User: The target is the suppressor of fused domain protein from Sporichthya.

Target sequence: MKTPSELIGKHYTDYFGRSHTVFEMDPPSAVTDRVPGLRMLEVTAGKRVDVVSYLTLGCWEAVQSLGVGCEFVFAAREPDVAHLGSLAAAAIAHCGHPDGRLDRGSVVQLDGPWLPGSECDRLLVTLPYPYGPELEHCRWKFRGQNNVARVLWLMPITAGEAAMVALDGIEALEARFEEVGVNFADPARHSAV

Starting minibinder: MSEEEKEKFRAELEQALEELRAKIRKRAKDSGEEDPEGAMTEKDRKLLAVLQAVLNNIDSIFS

Co-folded model of the target and the binder:
């Protein structure tokens, strides 16, 4: 019988295709003591999604008894080990303590830009629009119970964009992103607000 | 999270970083590498990046 993380891992493989290499890395014990079973995957850019994708396994299981379980996806133009750090920060923010909880509209502050020279120094938790609902929802049945794991997107944003979320709500910012045609993977992108 | 719990986590991360760096330095010495970075594996680079990123963000994560 497959564990929830094994089922979610299969979901990623099914979504990205068998021809894509899935890279797995266990984090160090200090991180895994806070989020047991945390692993982070790197998926190369492909035809379906033309960005490098970083994904978590283990976040859903870590907090599923609290009803807030999800996994995270992070998109980048180029591979960079720094993105594993960004992903781990979100995993710990969500799972690493009892008061942590991330959902659509949450913002994870970074200690600096997600990449050198960028104005984007925090991550917005939102729906995985570049990937669509096929990635977002992993469903399975276990002992007659329907289970769902959501995969939420960590999007690098600027301080001004985070302020707009706080003041006007995430829908307002996302409408602005659509209006501007924001290039979410571009480290040099200008703030939409 | 209490300030005490946060400081305990910080200490654990600092210890993990130092242990990993010491392992890399020992590997460099044992293999004759001039630069410890030359003795780093791909897994070492990823672990260092993760540990350092979490440590750098600890106040933000638990604020």

Reply: All structures and binding effects described here are computed, and none is measured.

User: What does F9L do in the binder's first helix?

Reply: It comes out far behind in the prediction. Binder F9 rests against target R34 and I92, whereas leucine reaches only R34. Binder I61 also loses touch with I92, and a new hydrogen bond from binder E5 to target H97 does not compensate. In this sequence, the larger ring seems to help cover the hydrophobic I92. The starting design remains the parent sequence.

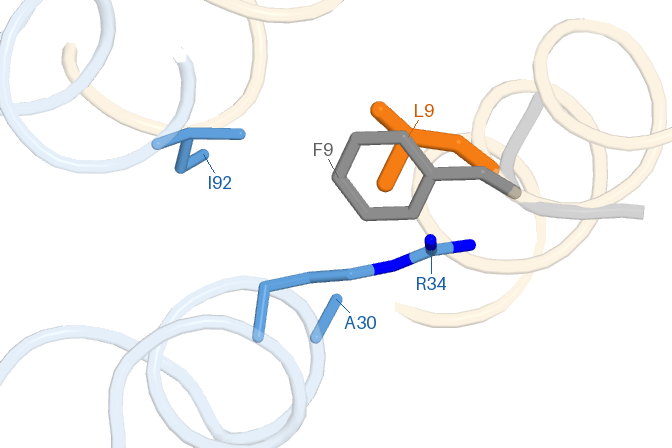
F9L beside target A30, R34 and I92, with the old side chain gray, the new one orange and target residues blue. The close-ups each come from a single predicted structure, whose polar contacts are dashed; some don't hold up in repeat predictions, and the text doesn't count them.

User: And S60G, near the end of the second helix?

Reply: It is predicted to be tolerated, with no real change. Serine lies against target Q109, while glycine only grazes V108 and Q109. The serine side chain apparently contributes little here. The substitution is not carried forward.

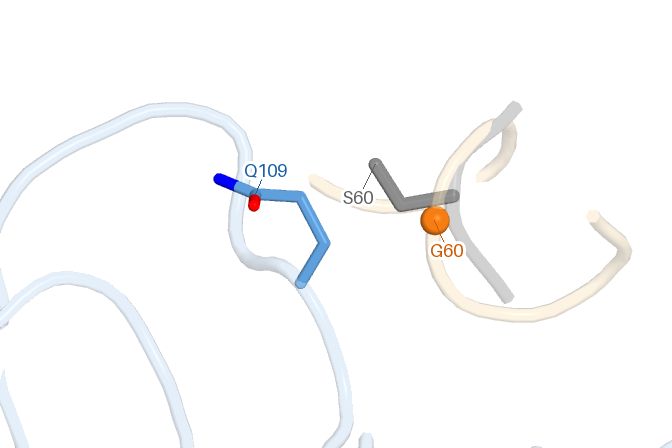
S60G with target Q109.

User: How does A53F fare, midway along that helix?

Reply: It comes out ahead in the prediction. Alanine touches only target G85, but phenylalanine spreads across G85, S86 and L110. Glycine has no side chain, so it probably leaves room on the target helix for a ring that can also reach the leucine in the neighboring loop. Binder S60 and I61 gain contacts with target L110 and V108, although a few others disappear. The A53F design becomes the parent sequence.

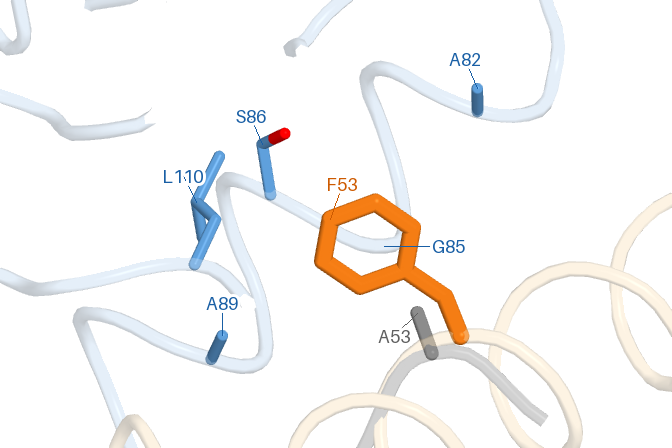
A53F among target A82, G85, S86, A89 and L110.

User: What about K46I, earlier in the second helix?

Reply: That design is inferior by the score. Lysine lies along target M25 and L84, while isoleucine meets F23 instead, and binder L47, V50 and L51 lose contact with target P28. Lysine's long, flexible stem may suit this nonpolar surface better than a short, branched side chain. K46 stays.

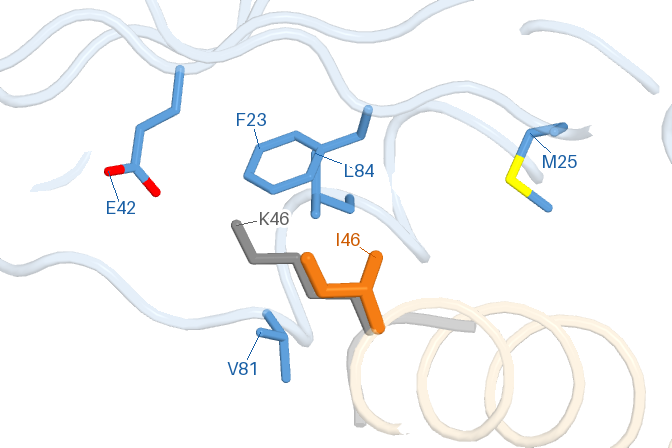
K46I with target F23, M25, E42, V81 and L84.

User: What happens with E12G in the first helix?

Reply: The prediction puts it behind the parent sequence. Binder E12 forms a salt bridge with target R34, and glycine merely brushes A30. Losing the charge pair is a plausible cause, and glycine also tends to destabilize helices. Glutamate is retained.

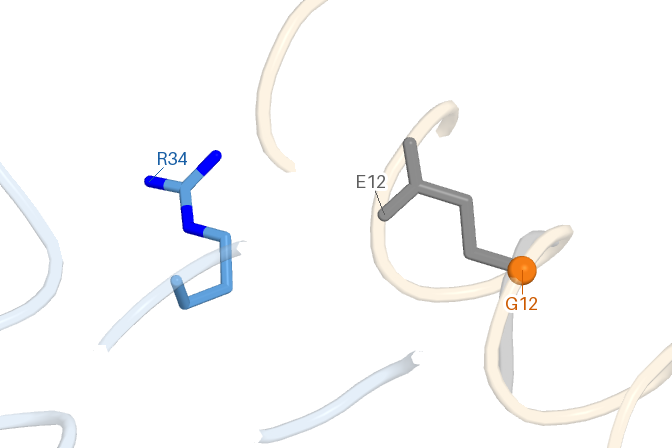
E12G next to target R34.

User: And E12Q/L13Y together?

Reply: The pair is predicted to be severely damaging. Glutamine gives up the salt bridge to target R34 and sits against A30. Tyrosine contacts target A30 and V31, where leucine only skims A30, while second-helix contacts with target M25 and P28 are lost. The missing charge fits the E12G result, and tyrosine's bulk may shift the binder, but their shares cannot be separated. Neither is kept.

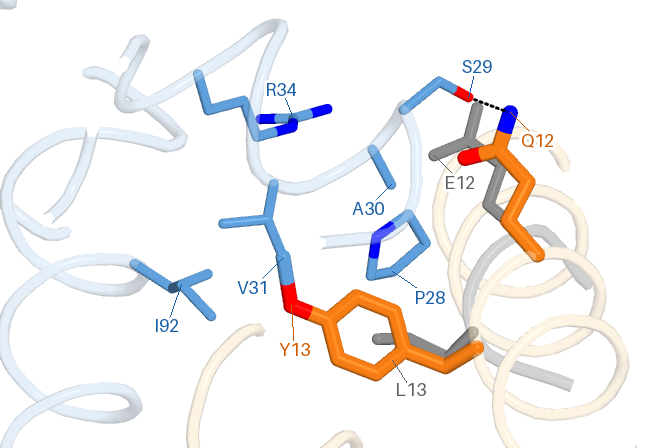
E12Q/L13Y with target P28, S29, A30, V31, R34 and I92.

User: How does F53L compare?

Reply: It comes out behind in the prediction. Leucine keeps the contact with target G85 but loses S86 and L110, and the contacts from binder S60 to target L110 and binder I61 to target V108 go too. This largely undoes what A53F brings, suggesting that the site rewards the ring's breadth and reach beyond simple hydrophobicity. F53 stays.

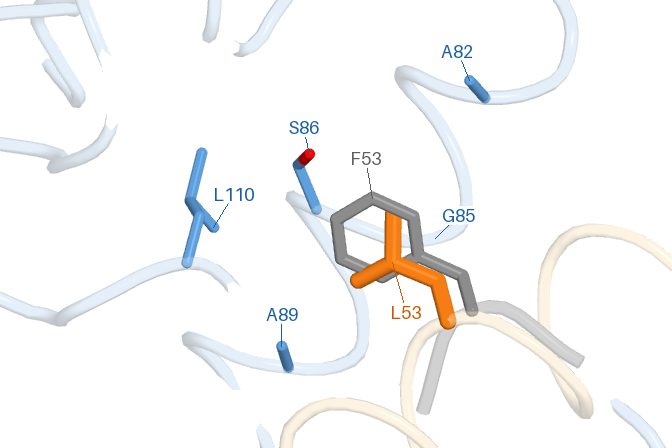
F53L among target A82, G85, S86, A89 and L110.

User: What about E5Q/F62E, at opposite ends of the binder?

Reply: By the score, it is inferior to the parent sequence. Position 5 makes only glancing contact with target R34 as either residue. Binder F62 covers target I92 and A93, whereas glutamate finds no lasting partner. Putting a charge in place of a ring beside nonpolar residues is the likelier cause, though neither substitution appears alone. Both are dropped.

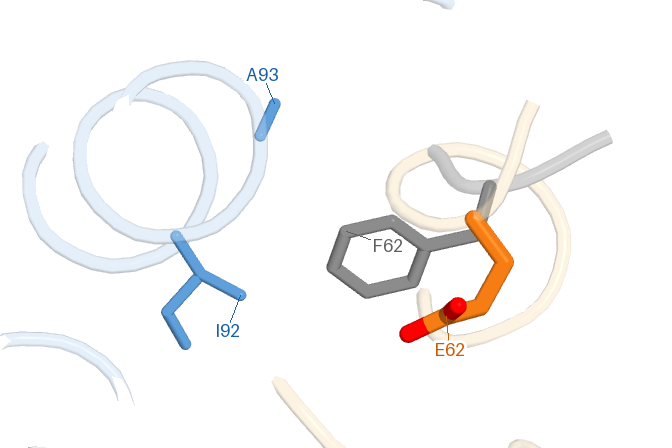
F62E with target I92 and A93.

User: What does V50Q/L51K do in the second helix?

Reply: It falls far behind in the prediction. Binder V50 touches target P28 and L84, and binder L51 touches P28. Neither replacement holds a consistent contact, and the binder is modelled in a different pose. Two polar side chains probably disrupt the hydrophobic face that positions this helix. The parent sequence stands.

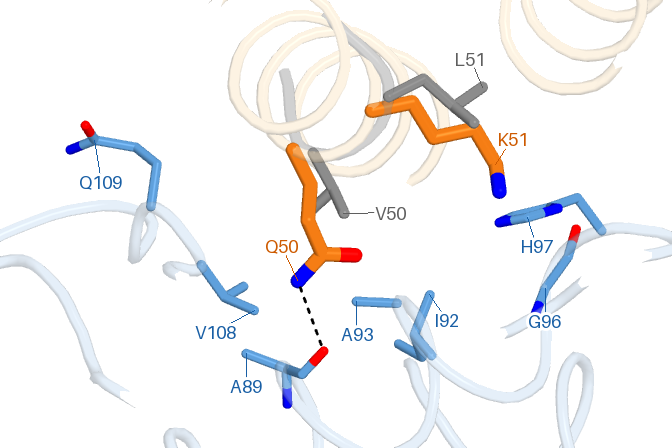
V50Q/L51K, with the old binder laid onto the new pose, alongside target A89, I92, A93, G96, H97, V108 and Q109.

User: And L47I, one turn earlier?

Reply: The prediction is essentially unchanged. Both side chains rest against target M25 and P28, so this spot seems to accept either branching pattern in a nonpolar residue of the same size. The parent sequence keeps L47.

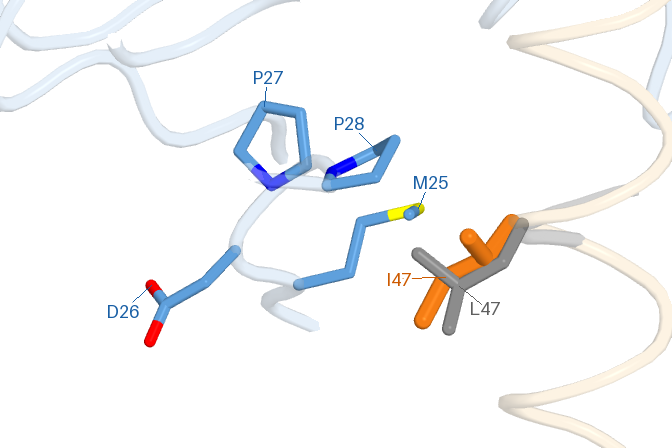
L47I with target M25, D26, P27 and P28.

User: How does F62W fare?

Reply: It is predicted to be tolerated, without a gain. Phenylalanine contacts target I92 and A93, while tryptophan lies against R34, G96 and H97. The larger ring appears to trade one patch for another of similar value, which may be easy so near the binder's end. F62 remains.

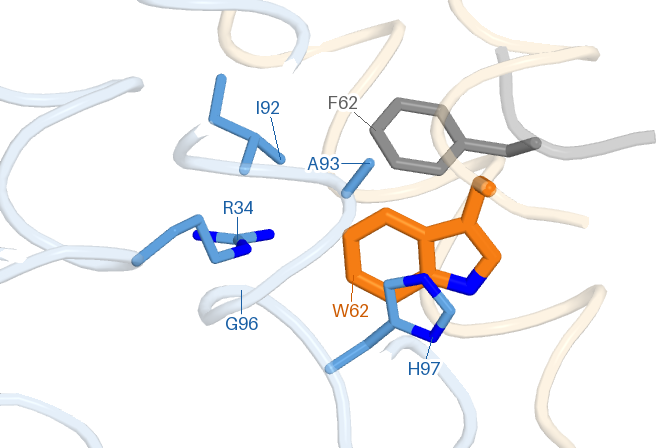
F62W with target R34, I92, A93, G96 and H97.

User: What about K43Q/S60G, at either end of the second helix's binding face?

Reply: The combination is predicted to be advantageous. Binder K43 has no persistent partner, but glutamine rests on target F23 and hydrogen bonds to the backbone of E24 and D26, a job well suited to its amide. Binder S60 touches target Q109 and L110 and hydrogen bonds to D111, while glycine bonds to D111 through its backbone. Binder F9 and L13 also gain contact with target A30, although contacts with M25 and P28 are lost.

S60G alone is neutral in the starting design, which hints at a role for Q43, but that comparison lacks F53 and K43Q never appears alone. Both substitutions enter the parent sequence.

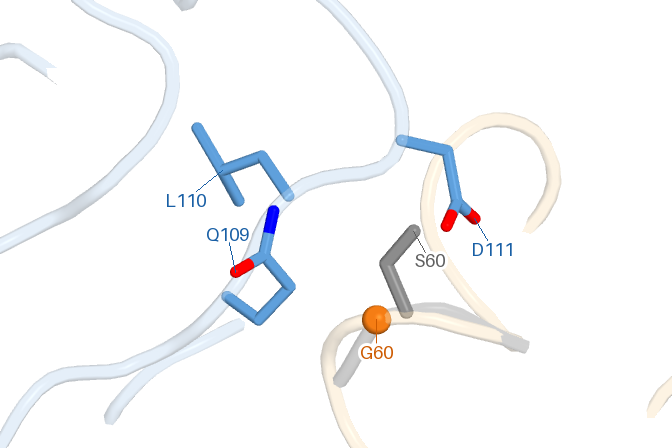
S60G with target Q109, L110 and D111.

User: What does E33Y do in the loop between the binder's helices?

Reply: It comes out level in the prediction. Neither glutamate nor tyrosine engages the target, so the change in chemistry probably has little to act on. It is not adopted.

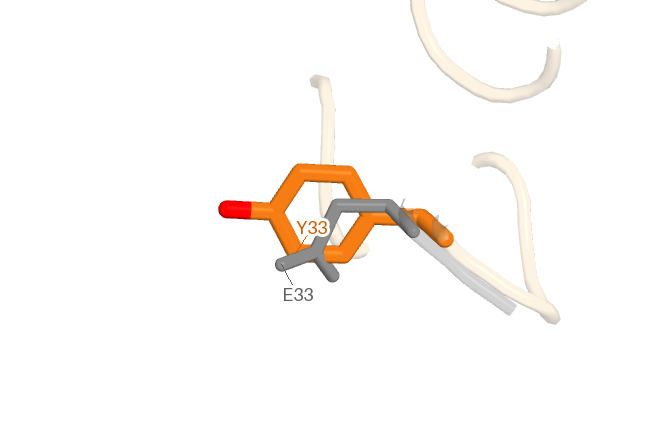
E33Y, with no target residue close enough to be drawn.

User: And F53Q/I58R?

Reply: This design is far inferior by the score. In the current parent sequence, binder F53 spans target G85, S86, A89 and L110, and glutamine keeps only G85. The backbone of binder I58 hydrogen bonds to target D111, whereas arginine makes only slight contact with that residue despite its opposite charge. Losing the ring fits the F53L result, but I58R may add to the cost. Neither is carried forward.

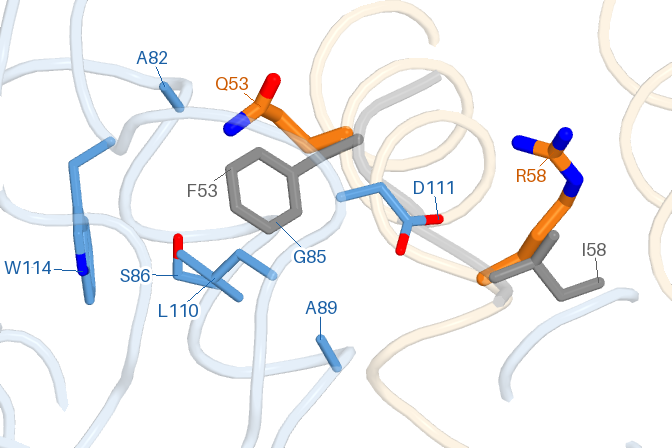
F53Q/I58R with target A82, G85, S86, A89, L110, D111 and W114.

User: What happens with V50S/G60H?

Reply: It is predicted to be very damaging. In the parent sequence, binder V50 sits against target L84 and the backbone of binder G60 bonds to target D111. The new design has no reliably modelled placement, so its contacts cannot be interpreted. Serine may weaken the nonpolar face, histidine may crowd the D111 loop, or both. The parent sequence is unchanged.

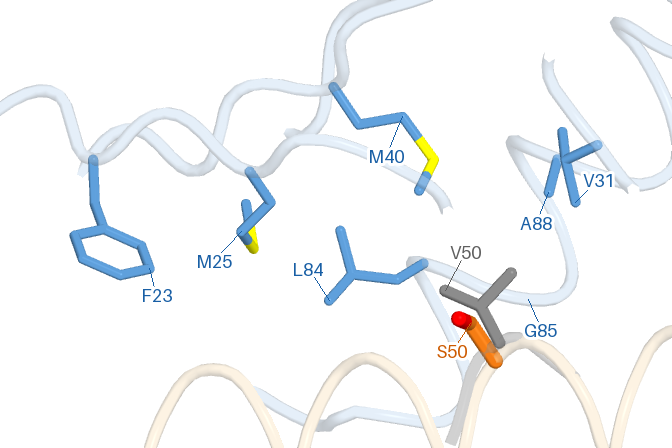
V50S with target F23, M25, V31, M40, L84, G85 and A88.

User: How about G60W alone?

Reply: The prediction places it far behind. Tryptophan contacts target A89 and V108 and hydrogen bonds to the backbone of Q109, but glycine's backbone bond to D111 is gone. Further along the interface, binder Q43 loses its bonds to target E24 and D26. Accommodating the ring seems to shift the binder at a cost greater than the new contacts repay. G60 stays.

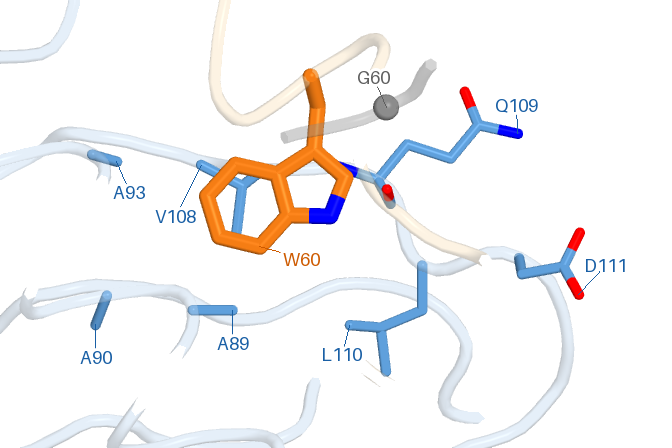
G60W with target A89, A90, A93, V108, Q109, L110 and D111.

User: What does F9L/I61A do?

Reply: The pair is predicted to be tolerated, finishing about even with the parent sequence. Leucine at binder position 9 keeps target R34 but loses A30 and I92. Alanine at 61 gives up isoleucine's contacts with target A89 and A93 while preserving the backbone-to-backbone hydrogen bond with Q109. Binder E5 gains a bond to target H97, and binder K46 and L47 reach target M25.

These contacts do not explain why F9L is so costly in the starting design yet acceptable here. Its effect appears to depend on the surrounding sequence. Neither substitution is kept.

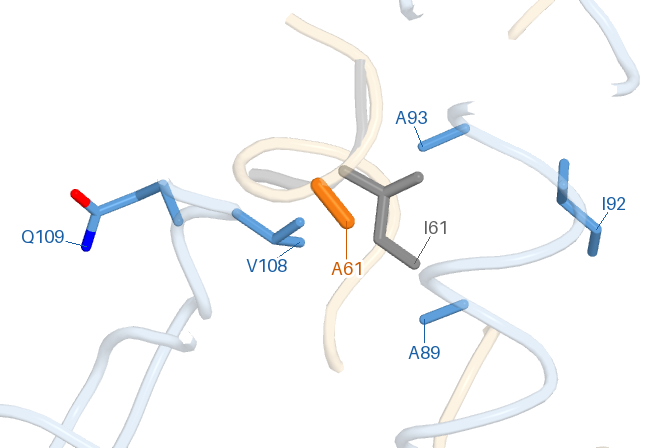
I61A with target A89, I92, A93, V108 and Q109.

User: And Q43E?

Reply: It makes no appreciable difference to the prediction. Glutamate loses glutamine's contact with target F23 and its hydrogen bonds to the backbone of E24 and D26. Meanwhile, binder K46 and L47 regain target M25, and L47 regains P28. That exchange may offset the loss, and it suggests that the glutamine's bonds are dispensable. The parent sequence keeps Q43.

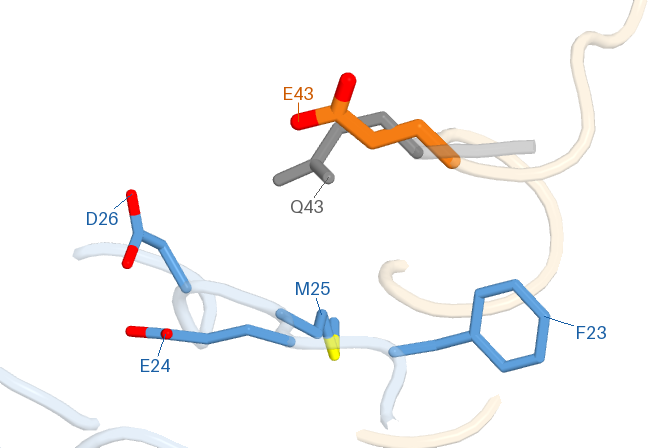
Q43E with target F23, E24, M25 and D26.

User: Which design is best overall?

Reply: The one carrying K43Q/A53F/S60G. It comes out far ahead of the starting design in the prediction, with a confidently modelled interface.

Final sequence: MSEEEKEKFRAELEQALEELRAKIRKRAKDSGEEDPEGAMTEQDRKLLAVLQFVLNNIDGIFS

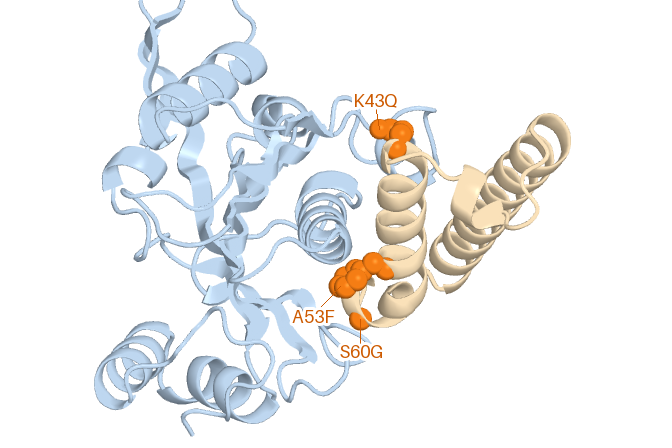
The whole final complex, with the target pale blue, the binder pale orange and the side chains that differ from the start as orange spheres.

User: What does this target want from a binder?

Reply: The predictions favor a helix with a nonpolar face laid along the target helix that runs through V81, L84, G85, A88 and I92. The clearest preference is for phenylalanine at binder position 53, bridging target G85, S86 and A89 to L110. Alanine and leucine both do less well. Binder V50 and V54 flank it against target L84, A88 and I92.

Toward target F23, the predictions favor lysine over isoleucine at binder position 46, and accept leucine or isoleucine at 47 and glutamine or glutamate at 43. At the other end, binder residues 57 to 61 hydrogen bond to target Q109 and D111, largely through backbone atoms. Position 60 does best small, as glycine or serine, and position 62 accepts either phenylalanine or tryptophan near target H97.

On the binder's first helix, the predictions favor glutamate at 12, near target R34, although that salt bridge is not a steady feature of the final model. Phenylalanine is the safer choice at 9, with its importance depending on context.

They disfavor shrinking the ring at 53 and adding bulk at 60. Polar replacements at 50, 51 and 62 and tyrosine at 13 also look best avoided, though that evidence comes only from paired substitutions.